The surface covered by this binder is a patchwork of short helices, strand edges and loops on a bacterial YCII-related domain-containing protein. Tyrosines and greasy side chains make up much of it, with acidic and basic residues set among them, so a binder needs both hydrophobic packing and well-placed charge. The binder is an antibody Fv with two chains, VH and VL, each numbered sequentially from its first residue.

Target: MAKAIKVSDLYSQPPGEFYLLYNLTMIIVLDRKITPEEFENAKEVYPDYIKTVVDTEKSVMAVGGEFHIDCEEALISQGSKLENLYGGGYRVSTKEVEYIAMSNFKPVLNKITYEVMDHEIRKKIYSLTKEYLEI

Within the covered patch, V7 to Y11 and H68 to D70 are helical, Y49, K51, R91 and E98 lie in strands, and Y22, Y46, E66 and F67 are in loops. The acidic residues include E44, E66 and D70; K51 and R91 are basic.

Starting design: VH: QVKLQQSGAEFVKAGASVKLSCKTSGYIFPDFYVHWVKQSPGQGLEWIGEIDIVAEVTNYNQKFKGKATLTVDKSSSTAYMHLNSLTSEDSAVYYCTSMLGKYNSWGQGTTVTVSS VL: DIELTQSPLSLPVSLGDQASISCTSSQSFVSSNGITRLHWYLQKPGQSPKLLIYTVSNRASGVPDRFSGSGSGTDFTLKISRVEAADLGIYFCSQRFKGLVTFGGGTKLEIK

Folding the sequences together gives this model.
């Protein structure tokens, strides 16, 4: 079983340096359908795959970048609670929604799988991802 | 603290296939990618591709599409690279690596020697 | 595809010399958020490559301050202010842009 790690423990850098790292990643926070320009920017690292983190309570989504943790921190910085955040992805060529992210493993919150298994949460992730990312 | 342990040397005949392994351990970030790099005799490095060990998302160098196939076994945190239709040009040292900027870690390399 | 050209291919030095290694790209690869993912690695004889410099100028953990990286656009430089025996080996630059990774051809730093 993997050791539990707080999100804040993953960023053991001075606040200014941490802030610069976040500002240099291409993370887009959505409460509406993504624009074509934003969509291309979200594909910066992975041309056929967009990393996603969904806040199931606020119905907002952070997308893009190299790591799901960057999407999580973007949402937390805007007031999201860690317990409502679920990582996944969008495969551009097939328009498929994926429900797997290493950031989903949060043992302190009794979340012990990388794949989101709860059917109602998967349904919410699906609908938000399709609404905001399918263009 | 990320450790990448690669499988042992391979001595194979031309036309055969080989499956190389890269066992990962430790923590770095919630996301973990295994990149594969070929080092040809004479010291050149070529990026083969990458796989997200959790989501199984792959991304390949076009040159190696059809030659290399990247997979994972999530239960053992092991990444694999399958090389098919081997020729002498595939004789090289193959590395797996995390390539996470300041969290970079490399496996020890696996030598593949292809005989005619 | 972005090509990285390193210069020189071989750099013989005396211990204590300053060394300078060039990496030139065929095109700019600054991402839309301003990040240039240009990295430098050292591969010592019989070892795997190890990261020296990430994102142009940031030293990896444990890398002495006699190593410095600089550059912008298409031209990047790794400098070693005073070469030590432990610095000998092959230096590679690498880049990541639009989902692709490429390496320079390598520069062998060796004692004259």
């Amino acid at each position: 079983m993997a050791k539990a790690i707080k999100v804040s423990d993953l960023y053991s850098q001075p606040p200014g340096e941490f802030y610069l790292l976040y500002n240099l990643t291409m993370i887009i926070v959505l409460d509406r359908k993504i624009t074509p320009e934003e969509f291309e920017n979200a594909k910066e690292v992975y041309p056929d795959y967009i990393k996603t983190v969904v806040d199931t309570e606020k119905s907002v989504m952070a997308v893009g970048g190299e790591f799901h943790i960057d999407c999580e921190e973007a949402l937390i910085s805007q007031g999201s609670k860690l317990e409502n955040l679920y990582g996944g992805g969008y495969r551009v060529s097939t328009k498929e929604v994926e429900y797997i992210a290493m950031s989903n493993f949060k043992p302190v919150l009794n979340k012990i799988t990388y794949e989101v298994m709860d059917h109602e949460i998967r349904k919410k992730i699906y609908s938000l991802t399709k609404e905001y990312l399918e263009i | 603290q990320v450790k990448l342990q690669q499988s042992g040397a391979e001595f194979v005949k031309a036309g055969a296939s080989v499956k190389l392994s890269c066992k990962t351990s430790g923590y770095i970030f919630p996301d973990f990618y295994v990149h594969w790099v070929k080092q040809s005799p004479g010291q050149g490095l070529e990026w083969i591709g990458e796989i997200d060990i959790v989501a199984e998302v792959t991304n390949y160098n076009q040159k190696f599409k059809g030659k290399a196939t990247l997979t994972v076994d999530k239960s053992s945190s092991t990444a694999y690279m399958h090389l098919n239709s081997l020729t002498s040009e595939d004789s090289a040292v193959y590395y797996c690596t995390s390539m996470l900027g300041k969290y970079n870690s490399w496996g020890q390399g696996t030598t593949v020697t292809v005989s005619s | 595809d972005i090509e990285l050209t390193q210069s020189p291919l071989s750099l013989p030095v005396s211990l204590g010399d300053q060394a300078s290694i060039s990496c030139t790209s065929s095109q700019s690869f600054v991402s839309s958020n301003g990040i240039t993912r240009l990295h430098w690695y050292l591969q010592k004889p019989g070892q795997s490559p190890k990261l020296l410099i990430y994102t142009v100028s940031n030293r990896a953990s444990g890398v002495p301050d006699r190593f410095s990286g600089s550059g912008s656009g298409t031209d990047f430089t790794l400098k070693i202010s005073r070469v030590e025996a432990a610095d000998l080996g092959i230096y590679f630059c690498s880049q990541r842009f639009k989902g692709l990774v490429t390496f320079g051809g390598g520069t062998k730093l060796e004692i004259k």

Everything reported here, structures and changes in binding alike, was predicted by computation and not measured. The starting design could not be placed on the target reliably, so its own contacts cannot be read. It was the first current lead, and each mutant was compared with the lead of its moment.

The first mutant carried P30L + D31N + Y33L, all in CDR-H1 of VH. The predicted effect was negative, and the current lead stayed as it was. Neither the old side chains nor the new ones had a dependable position against the target, so the contacts give no reason. The changes did remove an acidic group at 31 and an aromatic ring at 33, but their separate effects are unknown.

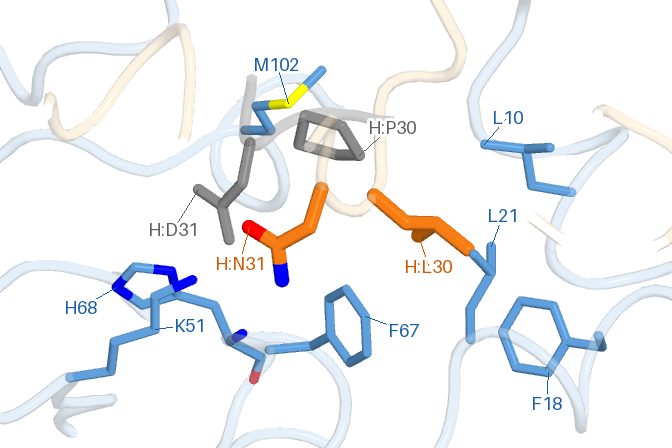
Close-up of VH P30L and D31N, with old side chains in gray, new ones in orange and target residues, including K51, F67 and H68, in blue. Throughout, dashed lines are the polar contacts of just the one model drawn; some don't hold up in repeat predictions, and the text doesn't count them.

The next mutant joined VH P30T, in CDR-H1, with VL V30L, in CDR-L1. It was predicted to strengthen binding by a large margin and became the current lead. The complex could now be placed with confidence. VH T30 packed against the target's F67, while VL L30 had no lasting contact with the target. Without a readable earlier interface, the gain cannot be divided between the two mutations.

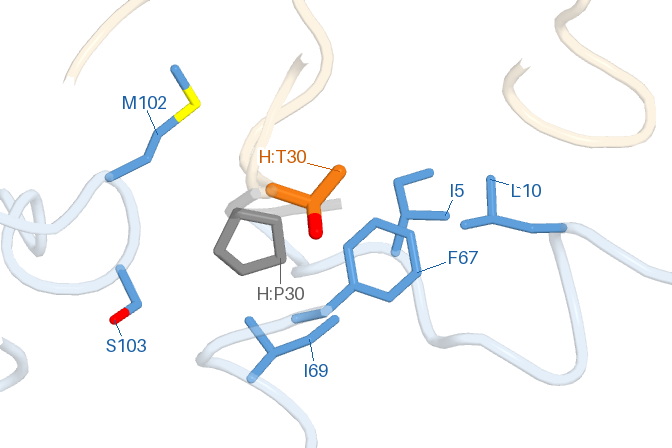
Close-up of VH P30T beside target residues I5, L10, F67, I69, M102 and S103.

A mutant of that lead combined VH Y33P in CDR-H1 with VL I35Q in CDR-L1 and VL R96F in CDR-L3. It was expected to be a far weaker binder and was not carried forward. In the lead, VH Y33 had hydrogen-bonded to the target's Y46 and K51 and packed on Y46. VL R96 had only grazed V45 and Y46, and VL I35 had no lasting contact. The mutant lost its reliable placement altogether. Proline has neither the ring nor the hydroxyl of tyrosine, which may have contributed, though three mutations arrived together.

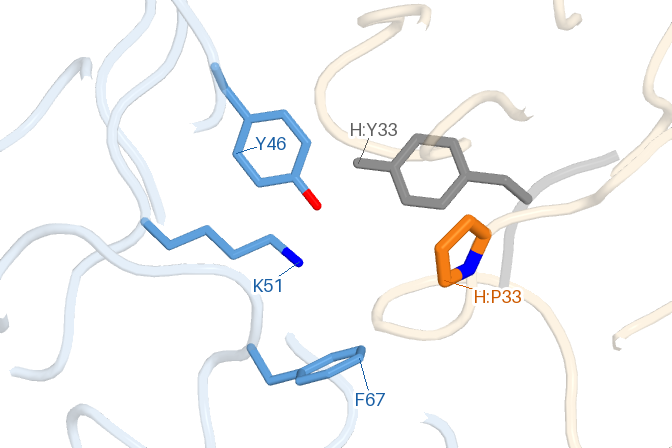
Close-up of VH Y33P with target residues Y46, K51 and F67.

Next came I53N + V57I + Y103F, all in VH, the first two in CDR-H2 and the third in CDR-H3. This mutant was predicted to be strongly deleterious, and the lead was kept. Position 53 had no lasting contact before or after, and position 57 packed on the target's Y49 either way. The visible loss was at 103, where tyrosine had packed on I5 and L10 and phenylalanine did not. The binder also shifted on the target, so the missing hydroxyl cannot be held responsible by itself.

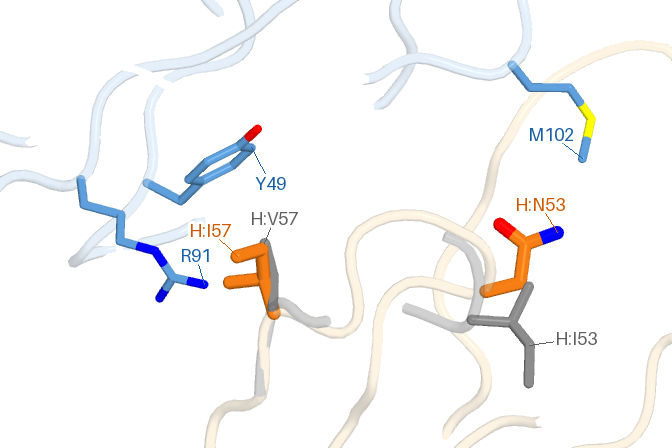
Close-up of VH V57I and I53N with target residues Y49, R91 and M102.

The mutant V57L + K102A in VH, with K98L in CDR-L3 of VL, was predicted to weaken binding, and the current lead remained in place. VH L57 kept the packing on Y49 and added Y46. VH K102, in CDR-H3, had hydrogen-bonded through its side chain to the backbone of the target's D9, and backbone to backbone with L10; alanine held neither contact. VL position 98 merely brushed E44 and V45 in both versions. The binder shifted, gaining packing of VH F32 on M102 and a salt bridge from VL R96 to E66, but losing VH T30's packing on F67. Alanine cannot replace lysine's polar side-chain contact, a plausible part of the loss.

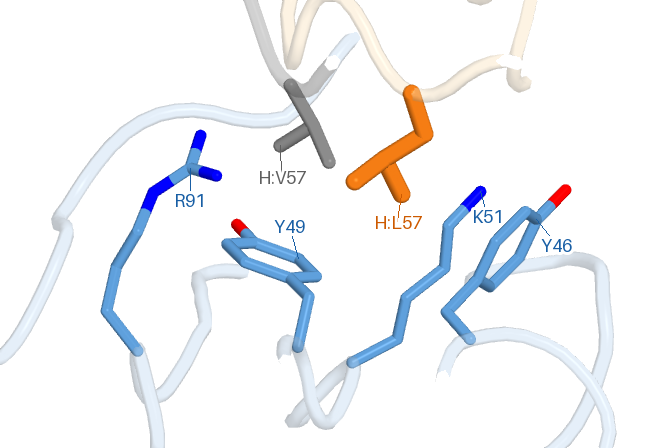
Close-up of VH V57L with target residues Y46, Y49, K51 and R91.

Another mutant brought together VH E50T in CDR-H2, VH Y103I in CDR-H3 and VL T55Y in CDR-L2. The predicted effect was strongly negative, so it was set aside. Position 50 touched Y46 only lightly before and after. VH I103 lost the tyrosine's packing on I5 and L10. VL T55 had packed on the target's Y11 and hydrogen-bonded to its backbone; the larger tyrosine had no lasting contact. The binder moved, and VH V57 and N59 gained packing on Y46, which evidently did not compensate. Poor accommodation of the bulkier VL side chain is one possible reason.

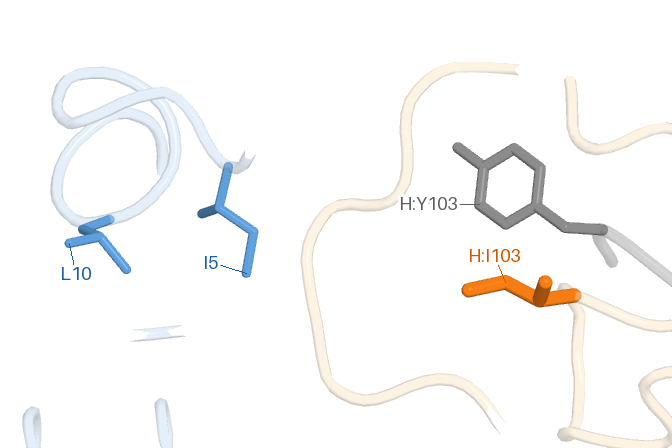
Close-up of VH Y103I with target residues I5 and L10.

With VH T30P in CDR-H1 and VL T36I in CDR-L1, the mutant was predicted to be deleterious, and the lead did not change. VH P30 still packed on F67, and VL 36 lacked a lasting contact in either form. There were even gains: VH I28 packed on A2, VL N58 packed on S12, and the backbone of VL G34 hydrogen-bonded to Y22. The contacts therefore do not explain the poorer prediction.

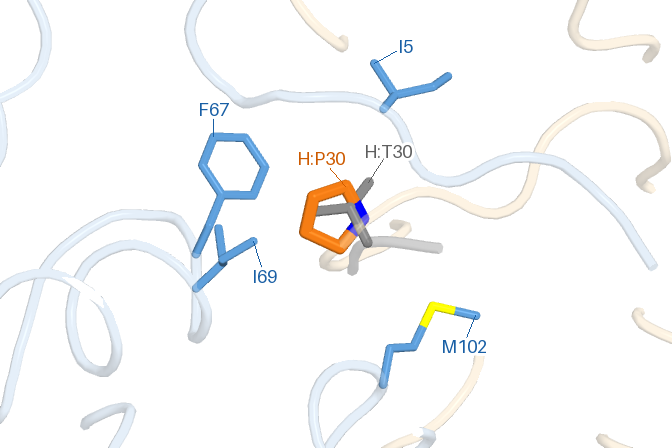
Close-up of VH T30P with target residues I5, F67, I69 and M102.

A mutant with two VL mutations, R37Q in CDR-L1 and Y54L in the framework, was predicted to be neutral; the current lead was retained. R37 had formed a salt bridge with the target's E66, whereas Q37 only skimmed L24. Y54 had packed on Y11 and S12 and hydrogen-bonded to S12, all of which leucine lost. The binder shifted, VH L100 gave up its packing on F67, and VL R96 formed a salt bridge with E66. That replacement positive charge may have offset part of the loss.

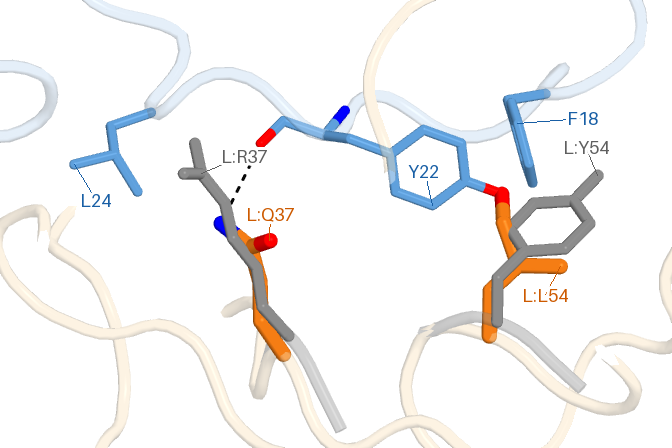
Close-up of VL Y54L and R37Q, the old binder laid onto the new pose, with target residues F18, Y22 and L24.

I28L + D31Y, both in CDR-H1 of VH, gave a mutant expected to be a much weaker binder, and it was not adopted. I28 had packed on the target's I5. D31 had formed a salt bridge with K51, packed on F67 and H68, and hydrogen-bonded to both the side chain and the backbone of H68. The mutant had no dependable placement. Tyrosine cannot supply aspartate's negative charge to K51, a likely contributor, although I28L was present too.

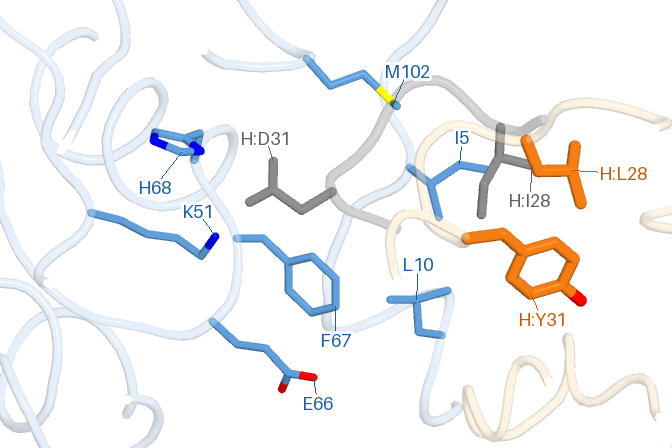
Close-up of VH D31Y and I28L, the mutant laid onto the earlier design's pose, with target residues including K51, F67 and H68.

The single mutation VH Y33H, in CDR-H1, was predicted to be beneficial, and this mutant became the current lead. H33 kept the hydrogen bonds to Y46 and K51, but its packing moved from Y46 to E66 and F67. Elsewhere, VH V54 gained packing on A101 and VH V57 on Y46, while VL S32 lost its hydrogen bonds to E44. Histidine is smaller than tyrosine yet still aromatic and polar, which may have suited this crowded, mixed site.

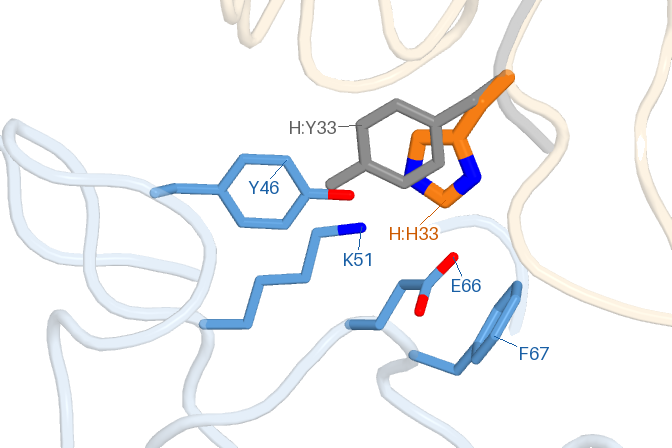
Close-up of VH Y33H, the old binder laid onto the new pose, with target residues Y46, K51, E66 and F67.

From this new lead, a mutant took VH E50Q + A55G in CDR-H2 and VL R96Y in CDR-L3. It was predicted to weaken binding severely, and the lead stood. E50 had hydrogen-bonded to Y46, A55 had lightly touched Y49, R91, E98 and I100, and VL R96 had formed a salt bridge with E66. No reliable placement survived. Losing the arginine's positive charge opposite E66 is a reasonable suspect, but the three mutations were not separated.

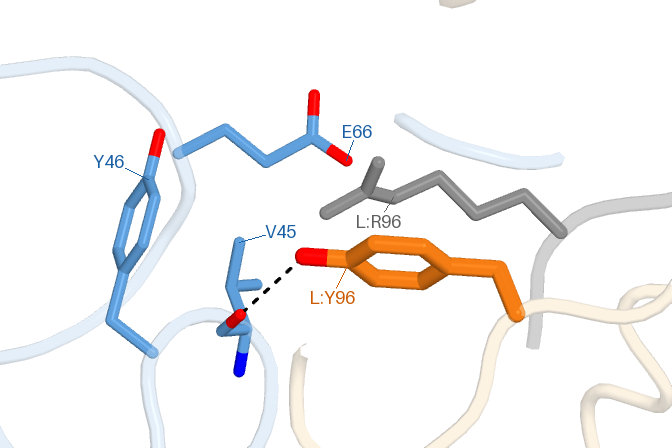
Close-up of VL R96Y with target residues V45, Y46 and E66.

VL G99E, a lone mutation in CDR-L3, had a strongly negative predicted effect and was dropped. G99 had lightly touched E44 and V45; E99 touched them just as lightly, along with P47. VL I35 also lost its packing on L24. The new negative charge beside the target's E44 was probably unfavorable, since like charges repel.

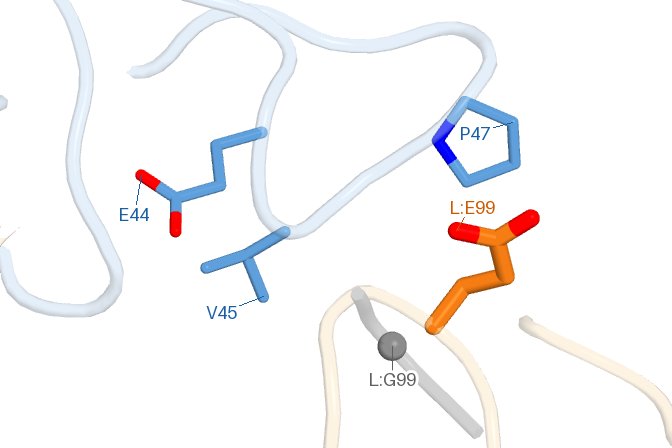
Close-up of VL G99E, the old binder laid onto the new pose, with target residues E44, V45 and P47.

The mutant with F29S in CDR-H1 and E56V in CDR-H2 of VH, plus K98L in CDR-L3 of VL, was predicted to strengthen binding and took over as the current lead. F29 had packed on L10, F18 and Y22; S29 only grazed I5, I69 and F105. V56 made a backbone hydrogen bond to R91, where E56 had made slight contact. VL K98 had packed on E44, while L98 lightly touched M26 and E44. VH I53 gained packing on M102, A55 on Y49, and the backbone of G101 a hydrogen bond to Y11. Packing of VH T30 on F67 and VL I35 on L24 was lost. The gains elsewhere may have outweighed these losses, but no single mutation can claim the benefit.

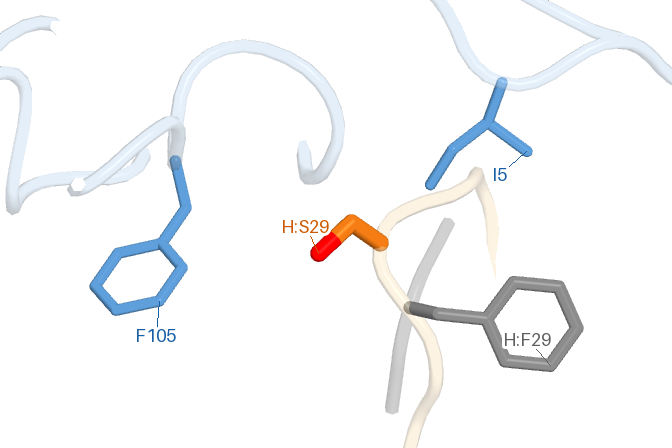
Close-up of VH F29S, the old binder laid onto the new pose, with target residues I5 and F105.

The mutant H33K + G101Q, in CDR-H1 and CDR-H3 of VH, was predicted to be a far weaker binder, leaving the lead unchanged. H33 had hydrogen-bonded to Y46 and K51. K33 kept the bond to Y46 and packed there, but brought its positive charge close to K51. Q101 lost the backbone hydrogen bond to Y11 and only brushed Y22. The binder shifted, and VH E50 lost its contacts with Y46. Repulsion between the two lysines probably hurt, though G101Q may have contributed.

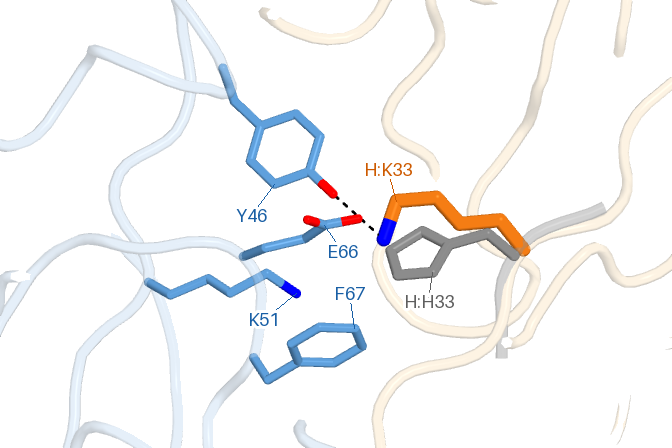
Close-up of VH H33K with target residues Y46, K51, E66 and F67.

The best design overall was therefore the lead carrying VH F29S, P30T, Y33H and E56V with VL V30L and K98L. It was predicted to bind far more strongly than the starting design.

Final design: VH: QVKLQQSGAEFVKAGASVKLSCKTSGYISTDFHVHWVKQSPGQGLEWIGEIDIVAVVTNYNQKFKGKATLTVDKSSSTAYMHLNSLTSEDSAVYYCTSMLGKYNSWGQGTTVTVSS VL: DIELTQSPLSLPVSLGDQASISCTSSQSFLSSNGITRLHWYLQKPGQSPKLLIYTVSNRASGVPDRFSGSGSGTDFTLKISRVEAADLGIYFCSQRFLGLVTFGGGTKLEIK

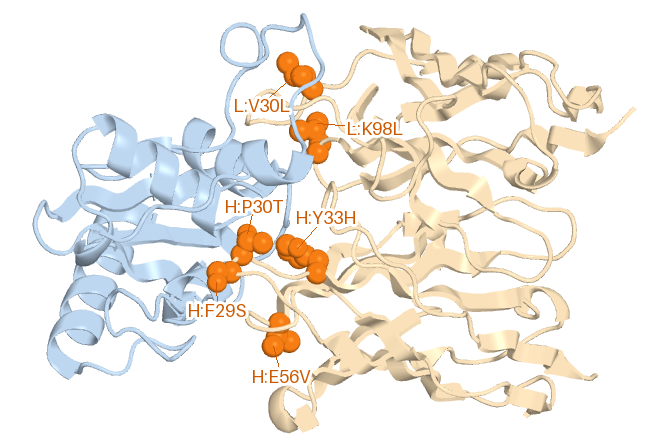
The whole final complex, with the target in pale blue, the binder in pale orange and the side chains that differ from the start as orange spheres.

For this target, the predictions favor a polar, aromatic residue at VH 33 that can reach Y46 and K51. Histidine improved on tyrosine when tested alone; leucine, proline and lysine appeared only in poorer combinations, and lysine adds a charge clash with K51. VH 31 is best kept acidic, facing K51 and H68: the asparagine and tyrosine mutants both fared worse, though never as single changes. VH E50 is worth keeping for its hydrogen bond to Y46, and VH Y103 for its packing on L10, with the same caution about combined mutations.

On the VL side, positive charge suits E66. Arginine at 96 is the safer choice over phenylalanine or tyrosine, while R37 may be partly replaceable, since its loss with Y54 was predicted to be neutral. VL T55 fits Y11 with a small polar side chain. VL 99 should stay glycine rather than glutamate, the clearest warning against adding negative charge near E44.

Small hydrophobic residues at VH 54, 55 and 57 pack across A101, M102, Y49 and Y46. Larger side chains at 57 kept contact without a demonstrated benefit. Threonine at VH 30 remains preferable to the leucine or proline combinations, although contacts do not explain why. VL K98L appeared in both a weaker and a stronger mutant, so its own value is unresolved, as are those of F29S and E56V. Above all, the predictions advise against disturbing several contact residues at once, or putting a charge beside its like.